# Binder design against an ACT domain-containing protein from Azospirillaceae

Target sequence: MTATVATTAPLNVSPVMLSVAADASPGLLSRLMGTLARLDIVPLHVYARRRADLPGEDMLEVDIQLPDTASAHSERVAALFRGVVGVHAVAGSV

Starting minibinder: SSPPPFRFRLERDDGTPILTFENRDPGASLKAMLKAFKSMKEALREELEKLDDDDDSDDDDKELLRYFIETFDNMTDELSEILKNN

This is the structural model for those sequences.
């Protein structure tokens, strides 16, 4: 561990992954990426899926892997994502 | 060793990939990410044009491509504005 952790849960060797469930508006992913960009974070991976199970109830699911250099910010990023209009849930994997 | 490359992947509901992009250049940056978003938007537009020329193409596939094209258009606008103000 080379960085101060703001929580009591230490990060293992696994990368930080954030899972976002949200409305499938075309601006939704842009707001997530803008949030990261304003923190000067370039994600390692972004996986985006549009769930079209029911007409008119489409959802966007996004999995974002943060770089190790941003791992200390993971709870802040998750909290900012939860504040984005259209986001229903954010779960972290540490 | 070098920082890992930036990777972006779009999938259909069933997990089938629509587009996978990997930036192989060293040193991930916001400018490189903006270039990637622009390239991904143009790749999606070219694919949509092919489907529009094909009378047998699936309307659901066209709508999904239009959705992601607008998504990347929004992302390039947002990132460009952030970089302009930095």
């Amino acid at each position: 561990m080379t960085a101060t952790v703001a929580t009591t849960a230490p990060l293992n060797v696994s990368p930080v992954m954030l899972s976002v469930a949200a409305d499938a508006s075309p601006g939704l992913l842009s707001r997530l990426m803008g949030t990261l960009a304003r923190l000067d974070i370039v994600p390692l991976h972004v996986y985006a899926r549009r769930r079209a199970d029911l007409p008119g109830e489409d959802m966007l699911e996004v999995d974002i892997q943060l770089p190790d250099t941003a791992s200390a910010h993971s709870e802040r990023v998750a909290a900012l994502f939860r504040g984005v209009v259209g986001v229903h849930a954010v779960a972290g994997s540490v | 060793s070098s920082p890992p490359p930036f990777r972006f992947r779009l999938e259909r509901d069933d997990g089938t990939p629509i587009l996978t992009f990997e930036n192989r250049d060293p040193g991930a940056s916001l400018k490189a990410m903006l270039k990637a978003f622009k390239s991904m938007k143009e790749a999606l537009r070219e694919e949509l044009e092919k489907l529009d020329d094909d009378d047998d193409s699936d309307d659901d596939d066209k709508e999904l491509l239009r959705y992601f094209i607008e998504t990347f258009d929004n992302m390039t606008d947002e990132l460009s504005e952030i970089l302009k103000n930095n």

All structures and binding outcomes here were predicted computationally, and none was measured.

## Variant 1: L10I+L79E

Should the binder carry L10I+L79E, its affinity was predicted to fall sharply. Position 10, in strand 1, only grazed target A48 either way. In helix 2, L79 had brushed target A37, while E79 brushed G34. Among other changes, binder E78 lost its salt bridge to target R38. A charge beside this nonpolar patch may have been costly, but neither substitution was tested alone.

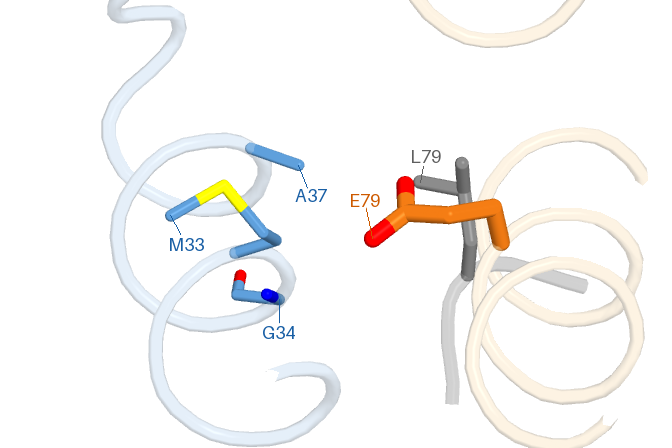
L79E beside target M33, G34 and A37, with the old side chain gray, the new one orange and target residues blue. The close-ups each come from a single predicted structure, whose polar contacts are dashed; some don't hold up in repeat predictions, and the text doesn't count them.

## Variant 2: R9E+L64M

On a quick pass, R9E+L64M seemed binding-neutral in the prediction. E9 kept strand 1's backbone hydrogen bonds to target V46 and A48 and its contact with Y47, adding a hydrogen bond to H45. In helix 2, M64 touched target R50 more lightly than L64 had. Backbone pairing needs no particular charge, which may explain why the reversal was tolerated.

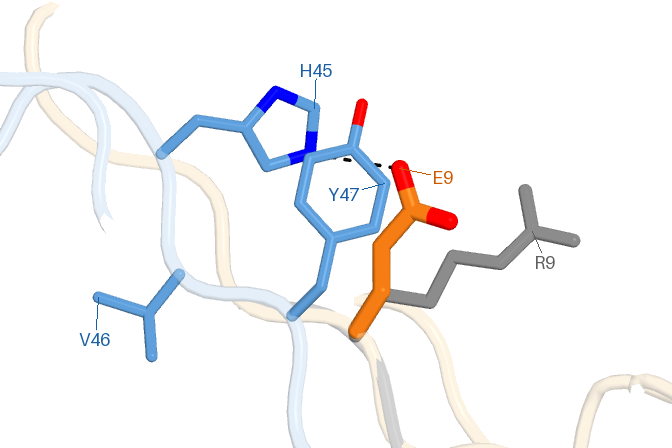
R9E with target H45, V46 and Y47.

## Variant 3: R9K+D13F

In the modelled complex, R9K+D13F was an affinity-neutral change. K9 reproduced the arginine's contacts. Further along strand 1, D13 had rested against target R51, close to the like charge of target D53. F13 removed that pairing of negative charges and lay against target R50 and A52, with no net benefit.

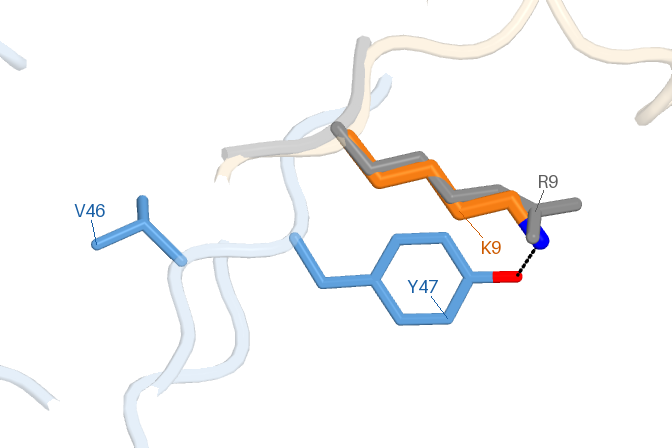
R9K with target V46 and Y47.

## Variant 4: D53N

The computed verdict on D53N was an equivalent binder. This position in the binder's helix 1 had no persistent target contact as either aspartate or asparagine, so its charge probably mattered little.

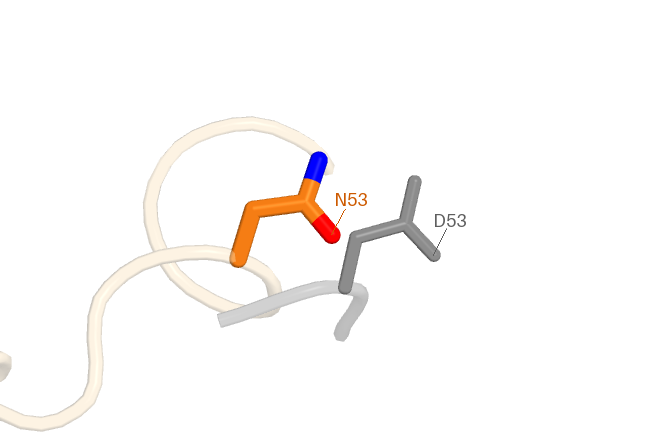
D53N, with no target residue close enough to draw.

## Variant 5: P5A+F8P

In models of the complex, P5A+F8P bound less favorably than the parent. Loop residue P5 had only skimmed target L44, but F8, in strand 1, had nestled against target L29 and V46. Neither replacement held a contact. Proline removes the aromatic ring and fits poorly in a strand, making F8P the likelier cause, though it was not isolated.

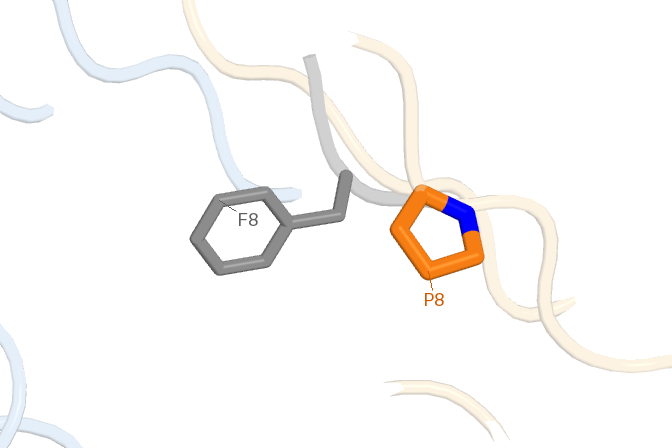
F8P, with the old binder laid onto the new pose and no target residue close enough to draw.

## Variant 6: E11D+R12F

Given E11D+R12F, the binder was expected to bind worse. In strand 1, E11 had made a backbone hydrogen bond to target A48 and a salt bridge to R49, while R12 had lightly touched target R49 and R50. Both positions lost contact. Aspartate's shorter reach and weaker preference for strands may have contributed, but so may R12F.

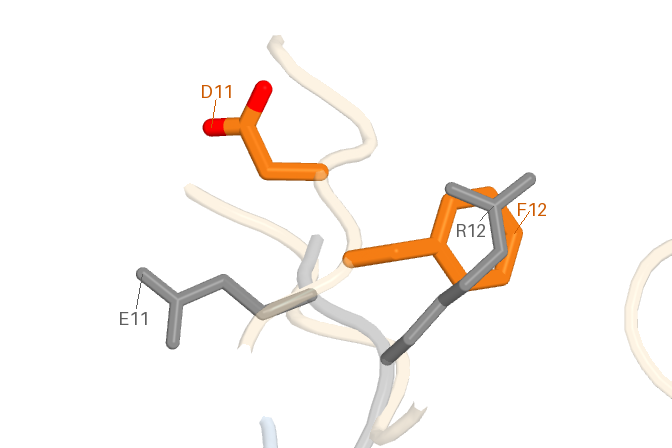
E11D+R12F, with the old binder laid onto the new pose and no target residue close enough to draw.

## Variant 7: Y67M

With Y67M, predicted affinity fell. From helix 2, Y67 had spanned the target's A24–P26 loop and R50. Methionine kept the loop contacts but not R50, and binder N74 lost its hydrogen bond to the target P26 backbone. The broad ring apparently bridged these surfaces better than a flexible chain could.

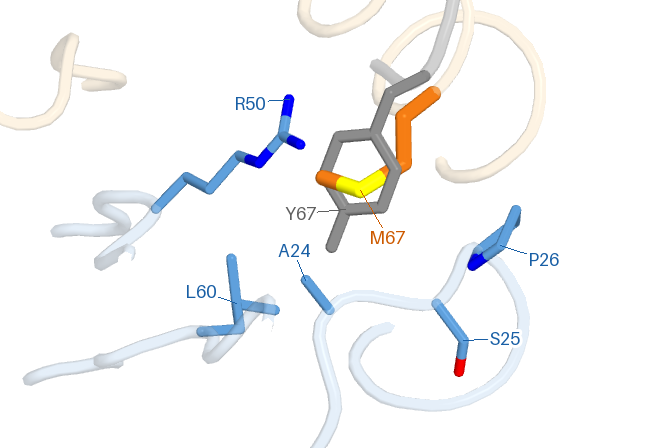
Y67M with target A24, S25, P26, R50 and L60.

## Variant 8: N74L

At first look, N74L left predicted binding about the same. Leucine, in helix 2, traded the asparagine's hydrogen bond to the target P26 backbone for nonpolar contact with that proline, and the backbone bond to target S30 remained. The side-chain hydrogen bond therefore seemed replaceable.

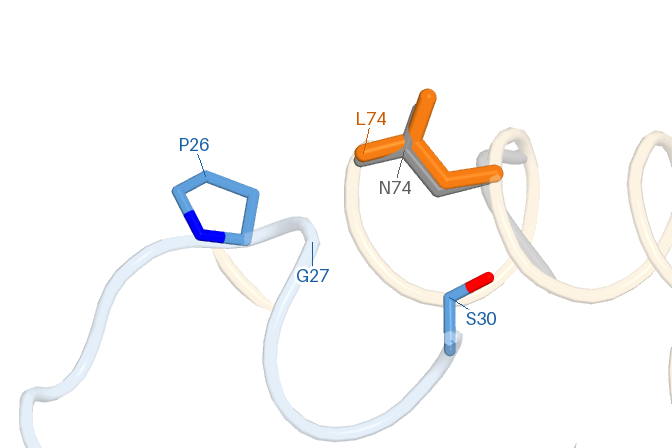
N74L with target P26, G27 and S30.

## Variant 9: F6K

For the modelled complex, F6K was a strongly affinity-reducing change. F6, in strand 1, had sat against target P43, whereas lysine made no lasting contact. The target's V42–L44 stretch is nonpolar and probably suited an aromatic ring far better than a charged amine.

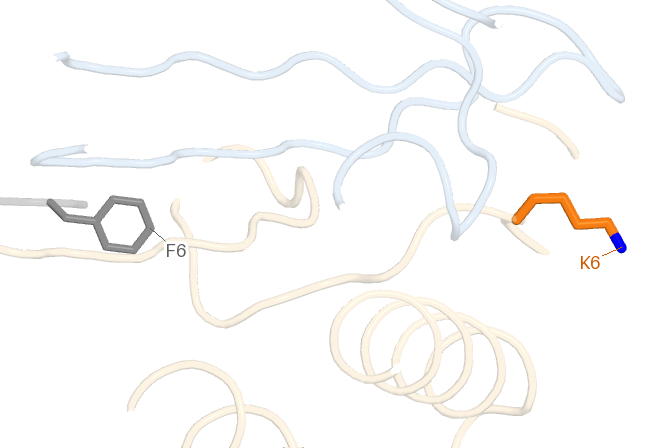
F6K, with the old binder laid onto the new pose and no target residue close enough to draw.

## Variant 10: Y67S

For Y67S, the predicted verdict was a severely impaired binder. Serine only grazed target P26, giving up the tyrosine's reach to A24, S25 and R50. New contacts from binder E11 to target Y47 and R50 did not compensate. The loss exceeded that with methionine, suggesting that this site needed bulk.

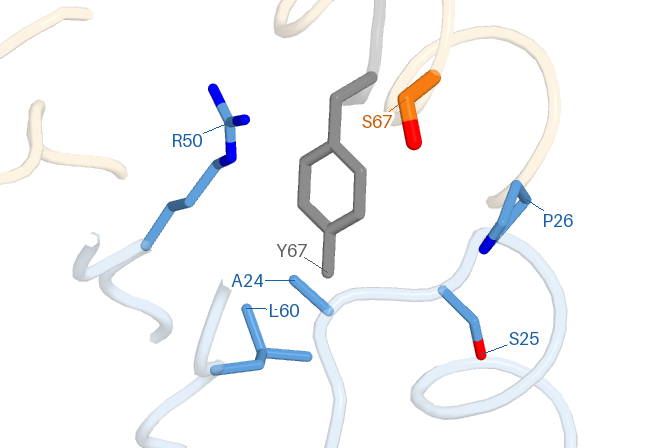
Y67S with target A24, S25, P26, R50 and L60.

## Variant 11: F68Y+M75W

The F68Y+M75W variant bound far less favorably than the parent in the models. Both positions lie in helix 2, and position 68 stayed marginal, near target R50. M75 had fitted against target L29, S30 and M33; tryptophan lost S30, and binder F37 lost target M33. The rigid indole may have crowded this patch, although F68Y could share responsibility.

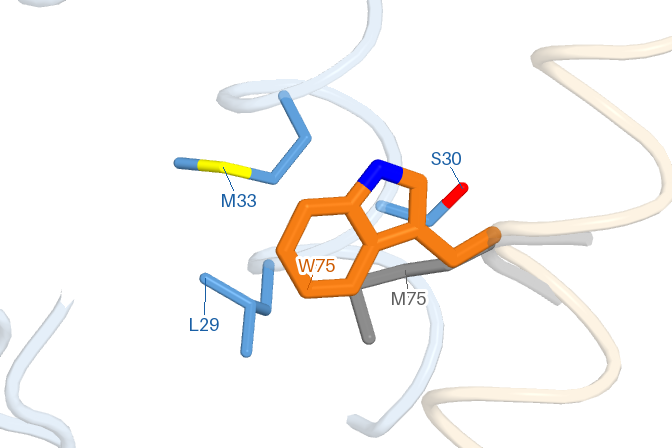
M75W with target L29, S30 and M33.

## Variant 12: E70I

If given E70I, the binder was predicted to bind about as well as before. Glutamate and isoleucine both leaned on target P26 from helix 2, suggesting that this contact did not depend on charge. Extra contacts from binder F6 and F8 brought no clear gain.

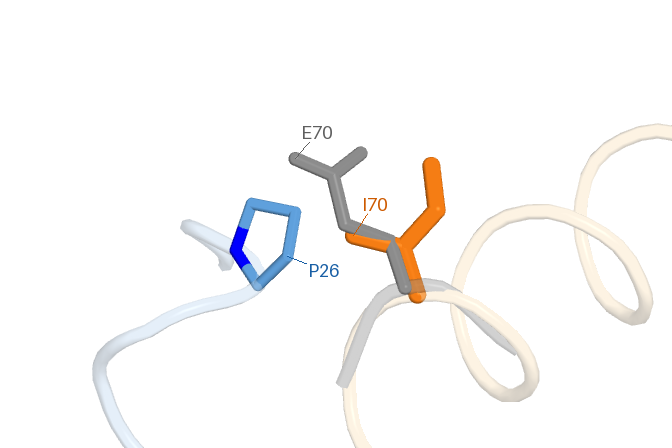
E70I with target P26.

## Variant 13: I18V

With I18V in place, predicted affinity rose, and this variant became the parent. In strand 2, I18 had made no stable target contact, whereas V18 rested against target Y47. Binder F6 also gained target V42.

In this parent's model, strand 2 took over the pairing with the target strand, with binder P17, L19 and F21 making backbone hydrogen bonds to target R50, A48 and V46, respectively. Valine suits both a strand and an aromatic neighbor, but so does isoleucine, and the contacts did not explain why one methyl group mattered.

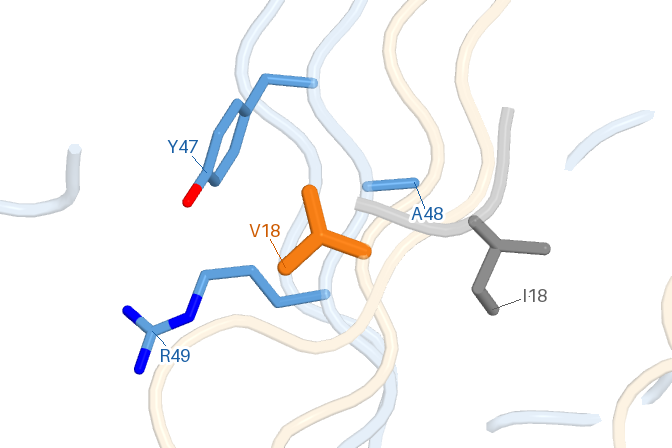
I18V with target Y47, A48 and R49, the old binder laid onto the new pose.

## Variant 14: F37V+N74D

A quick look at F37V+N74D, made on the I18V parent, showed little change in computed binding. In helix 1, valine lost the phenylalanine's contact with target M33. D74 gave up the hydrogen bond to target P26 and the contact with G27, making a backbone bond to S30 instead. Neither original side chain appeared essential, though opposing effects could have cancelled.

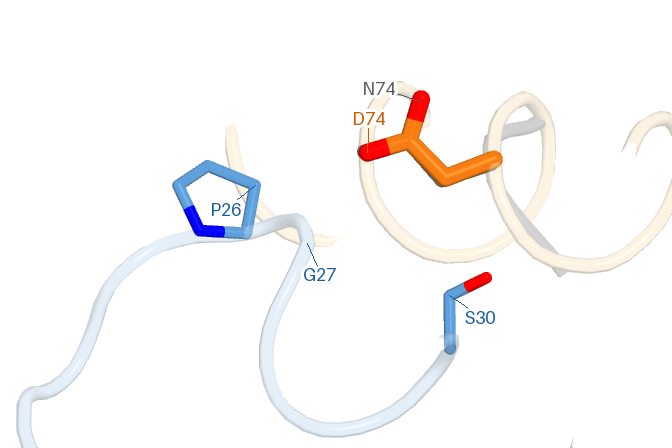
N74D with target P26, G27 and S30.

## Variant 15: L19E+M33A

In the predicted complex, L19E+M33A greatly reduced affinity. L19, in strand 2, had paired with the target A48 backbone, and binder M33, in helix 1, had touched target M33 and V42. Both positions lost contact and the pose moved: strand 2 came away, and binder R7 again paired with target L44 and V46. Removing hydrophobic bulk may have undermined the parent's arrangement, but the two effects were not separated.

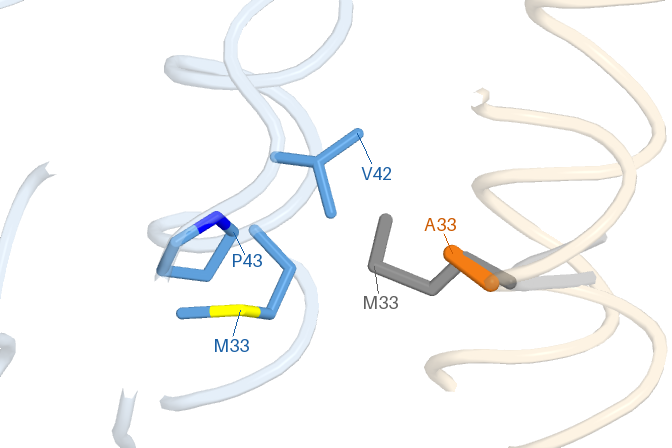
M33A in the binder, with target M33, V42 and P43.

## Variant 16: Y67E

The computed verdict on Y67E was a greatly weakened binder. In this parent, Y67 both spanned target A24–P26 and R50 and hydrogen-bonded to the A24 backbone. With glutamate, the complex could not be modelled reliably, so no new contacts could be read. Together with methionine and serine, this suggested a need for the ring that a charge complementary to R50 could not meet.

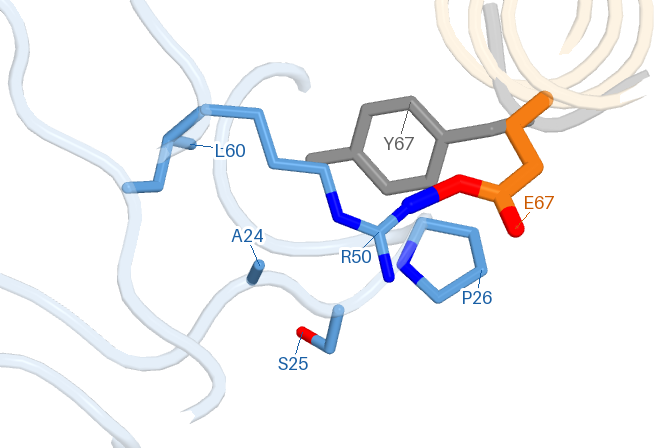
Y67E with target A24, S25, P26, R50 and L60.

## Variant 17: N74F

Modelled with the target, N74F bound about as favorably as the parent. Phenylalanine lost the hydrogen bond to target P26 but lay across P26 and G27, with a backbone bond to S30. As with leucine and aspartate, the result pointed to a permissive position.

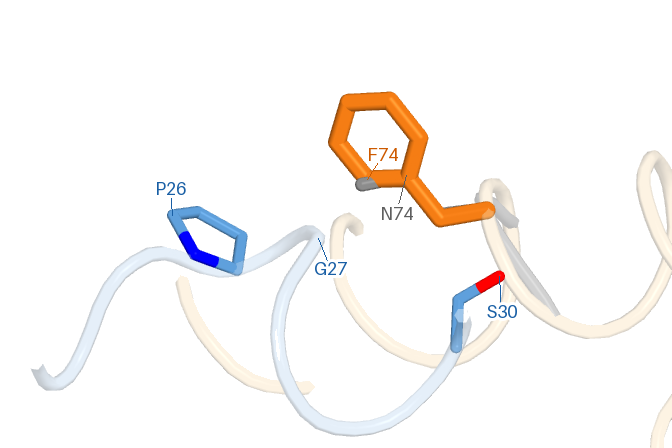
N74F with target P26, G27 and S30.

## Variant 18: F21I+N23R

Once given F21I+N23R, the binder was expected to bind better, and this variant became the parent. Both positions lie in strand 2. I21 kept the backbone bond and side-chain contact with target V46 but no longer reached P43. R23 stayed paired with target L44, hydrogen-bonded to the V42 backbone instead of P43, and added contact with V42, which binder M33 lost. Isoleucine's strand preference or arginine's longer reach may have helped; neither was tested alone.

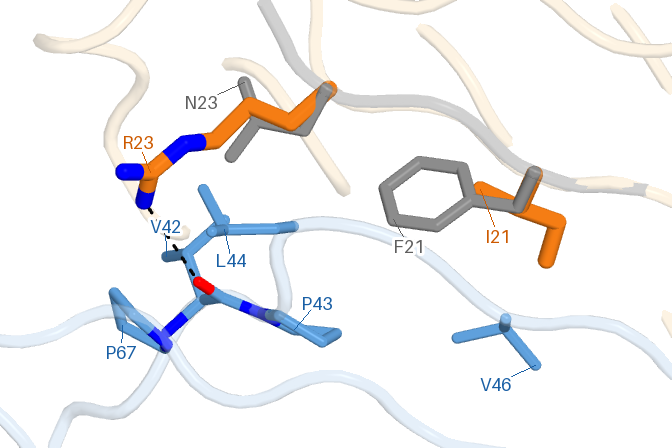
F21I+N23R with target V42, P43, L44, V46 and P67.

## Variant 19: I21M+M75S

Adding I21M+M75S lowered predicted affinity, so the parent was kept. M21 preserved the contacts with target V46. S75 retained only target S30, losing L29 and M33, and binder N74 lost its hydrogen bond to target P26. Serine probably left the hydrophobic patch uncovered, although I21M may also have contributed.

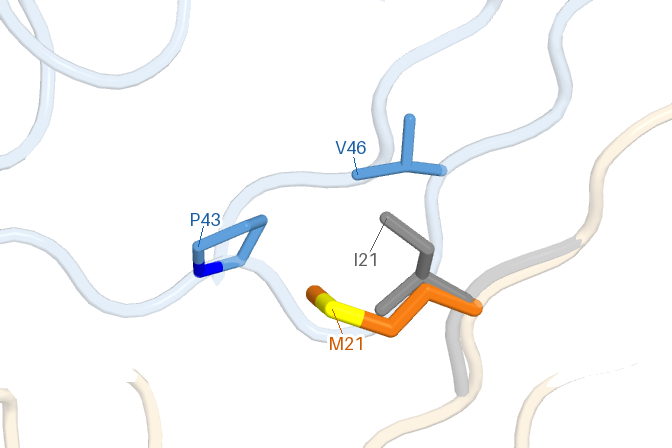
I21M with target P43 and V46.

## The resulting design

The best design was variant 18, carrying I18V+F21I+N23R. It was predicted to bind far better than the starting design, with a confidently modelled interface.

Final sequence: SSPPPFRFRLERDDGTPVLTIERRDPGASLKAMLKAFKSMKEALREELEKLDDDDDSDDDDKELLRYFIETFDNMTDELSEILKNN

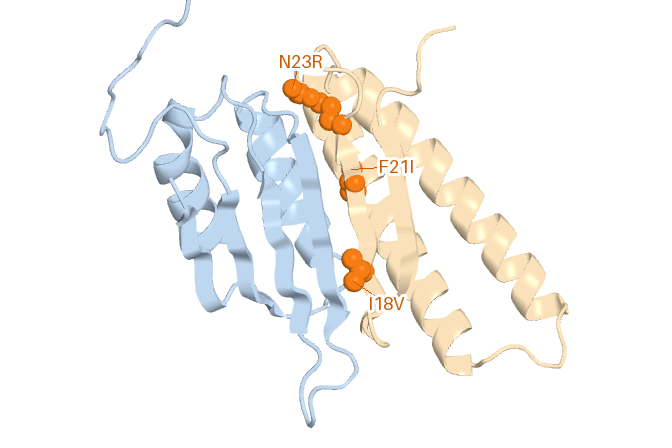
The final complex, with the target pale blue, the binder pale orange and side chains differing from the start shown as orange spheres.

## What the target wants

The predictions favored a binder strand paired with the target's L44–R50 strand, through the backbones of binder P17, L19, I21 and R23. Branched nonpolar side chains suited it, with V18 against target Y47 and I21 against V46, as did the long R23 reaching target V42. Nearby, binder F6 and L30 supplied nonpolar contact with the same valine.

Helix 2 provided the other main surface. Position 67 favored tyrosine, bridging the target's A24–P26 loop and R50. Position 75 appeared to suit a flexible hydrophobe such as methionine against target L29 and M33, though both replacements came with second substitutions. Binder T71, E78 and I82 added a hydrogen bond to target P26, a salt bridge to R38 and contact with G34–R38, but were never varied. Binder positions 9, 53, 70 and 74 tolerated the changes tried.

The predictions argued most directly against replacing binder Y67 or putting lysine at position 6. Paired substitutions also cautioned against proline within a binder strand, charge at binder positions 19 or 79, trimming binder M33, and very large or small residues at position 75.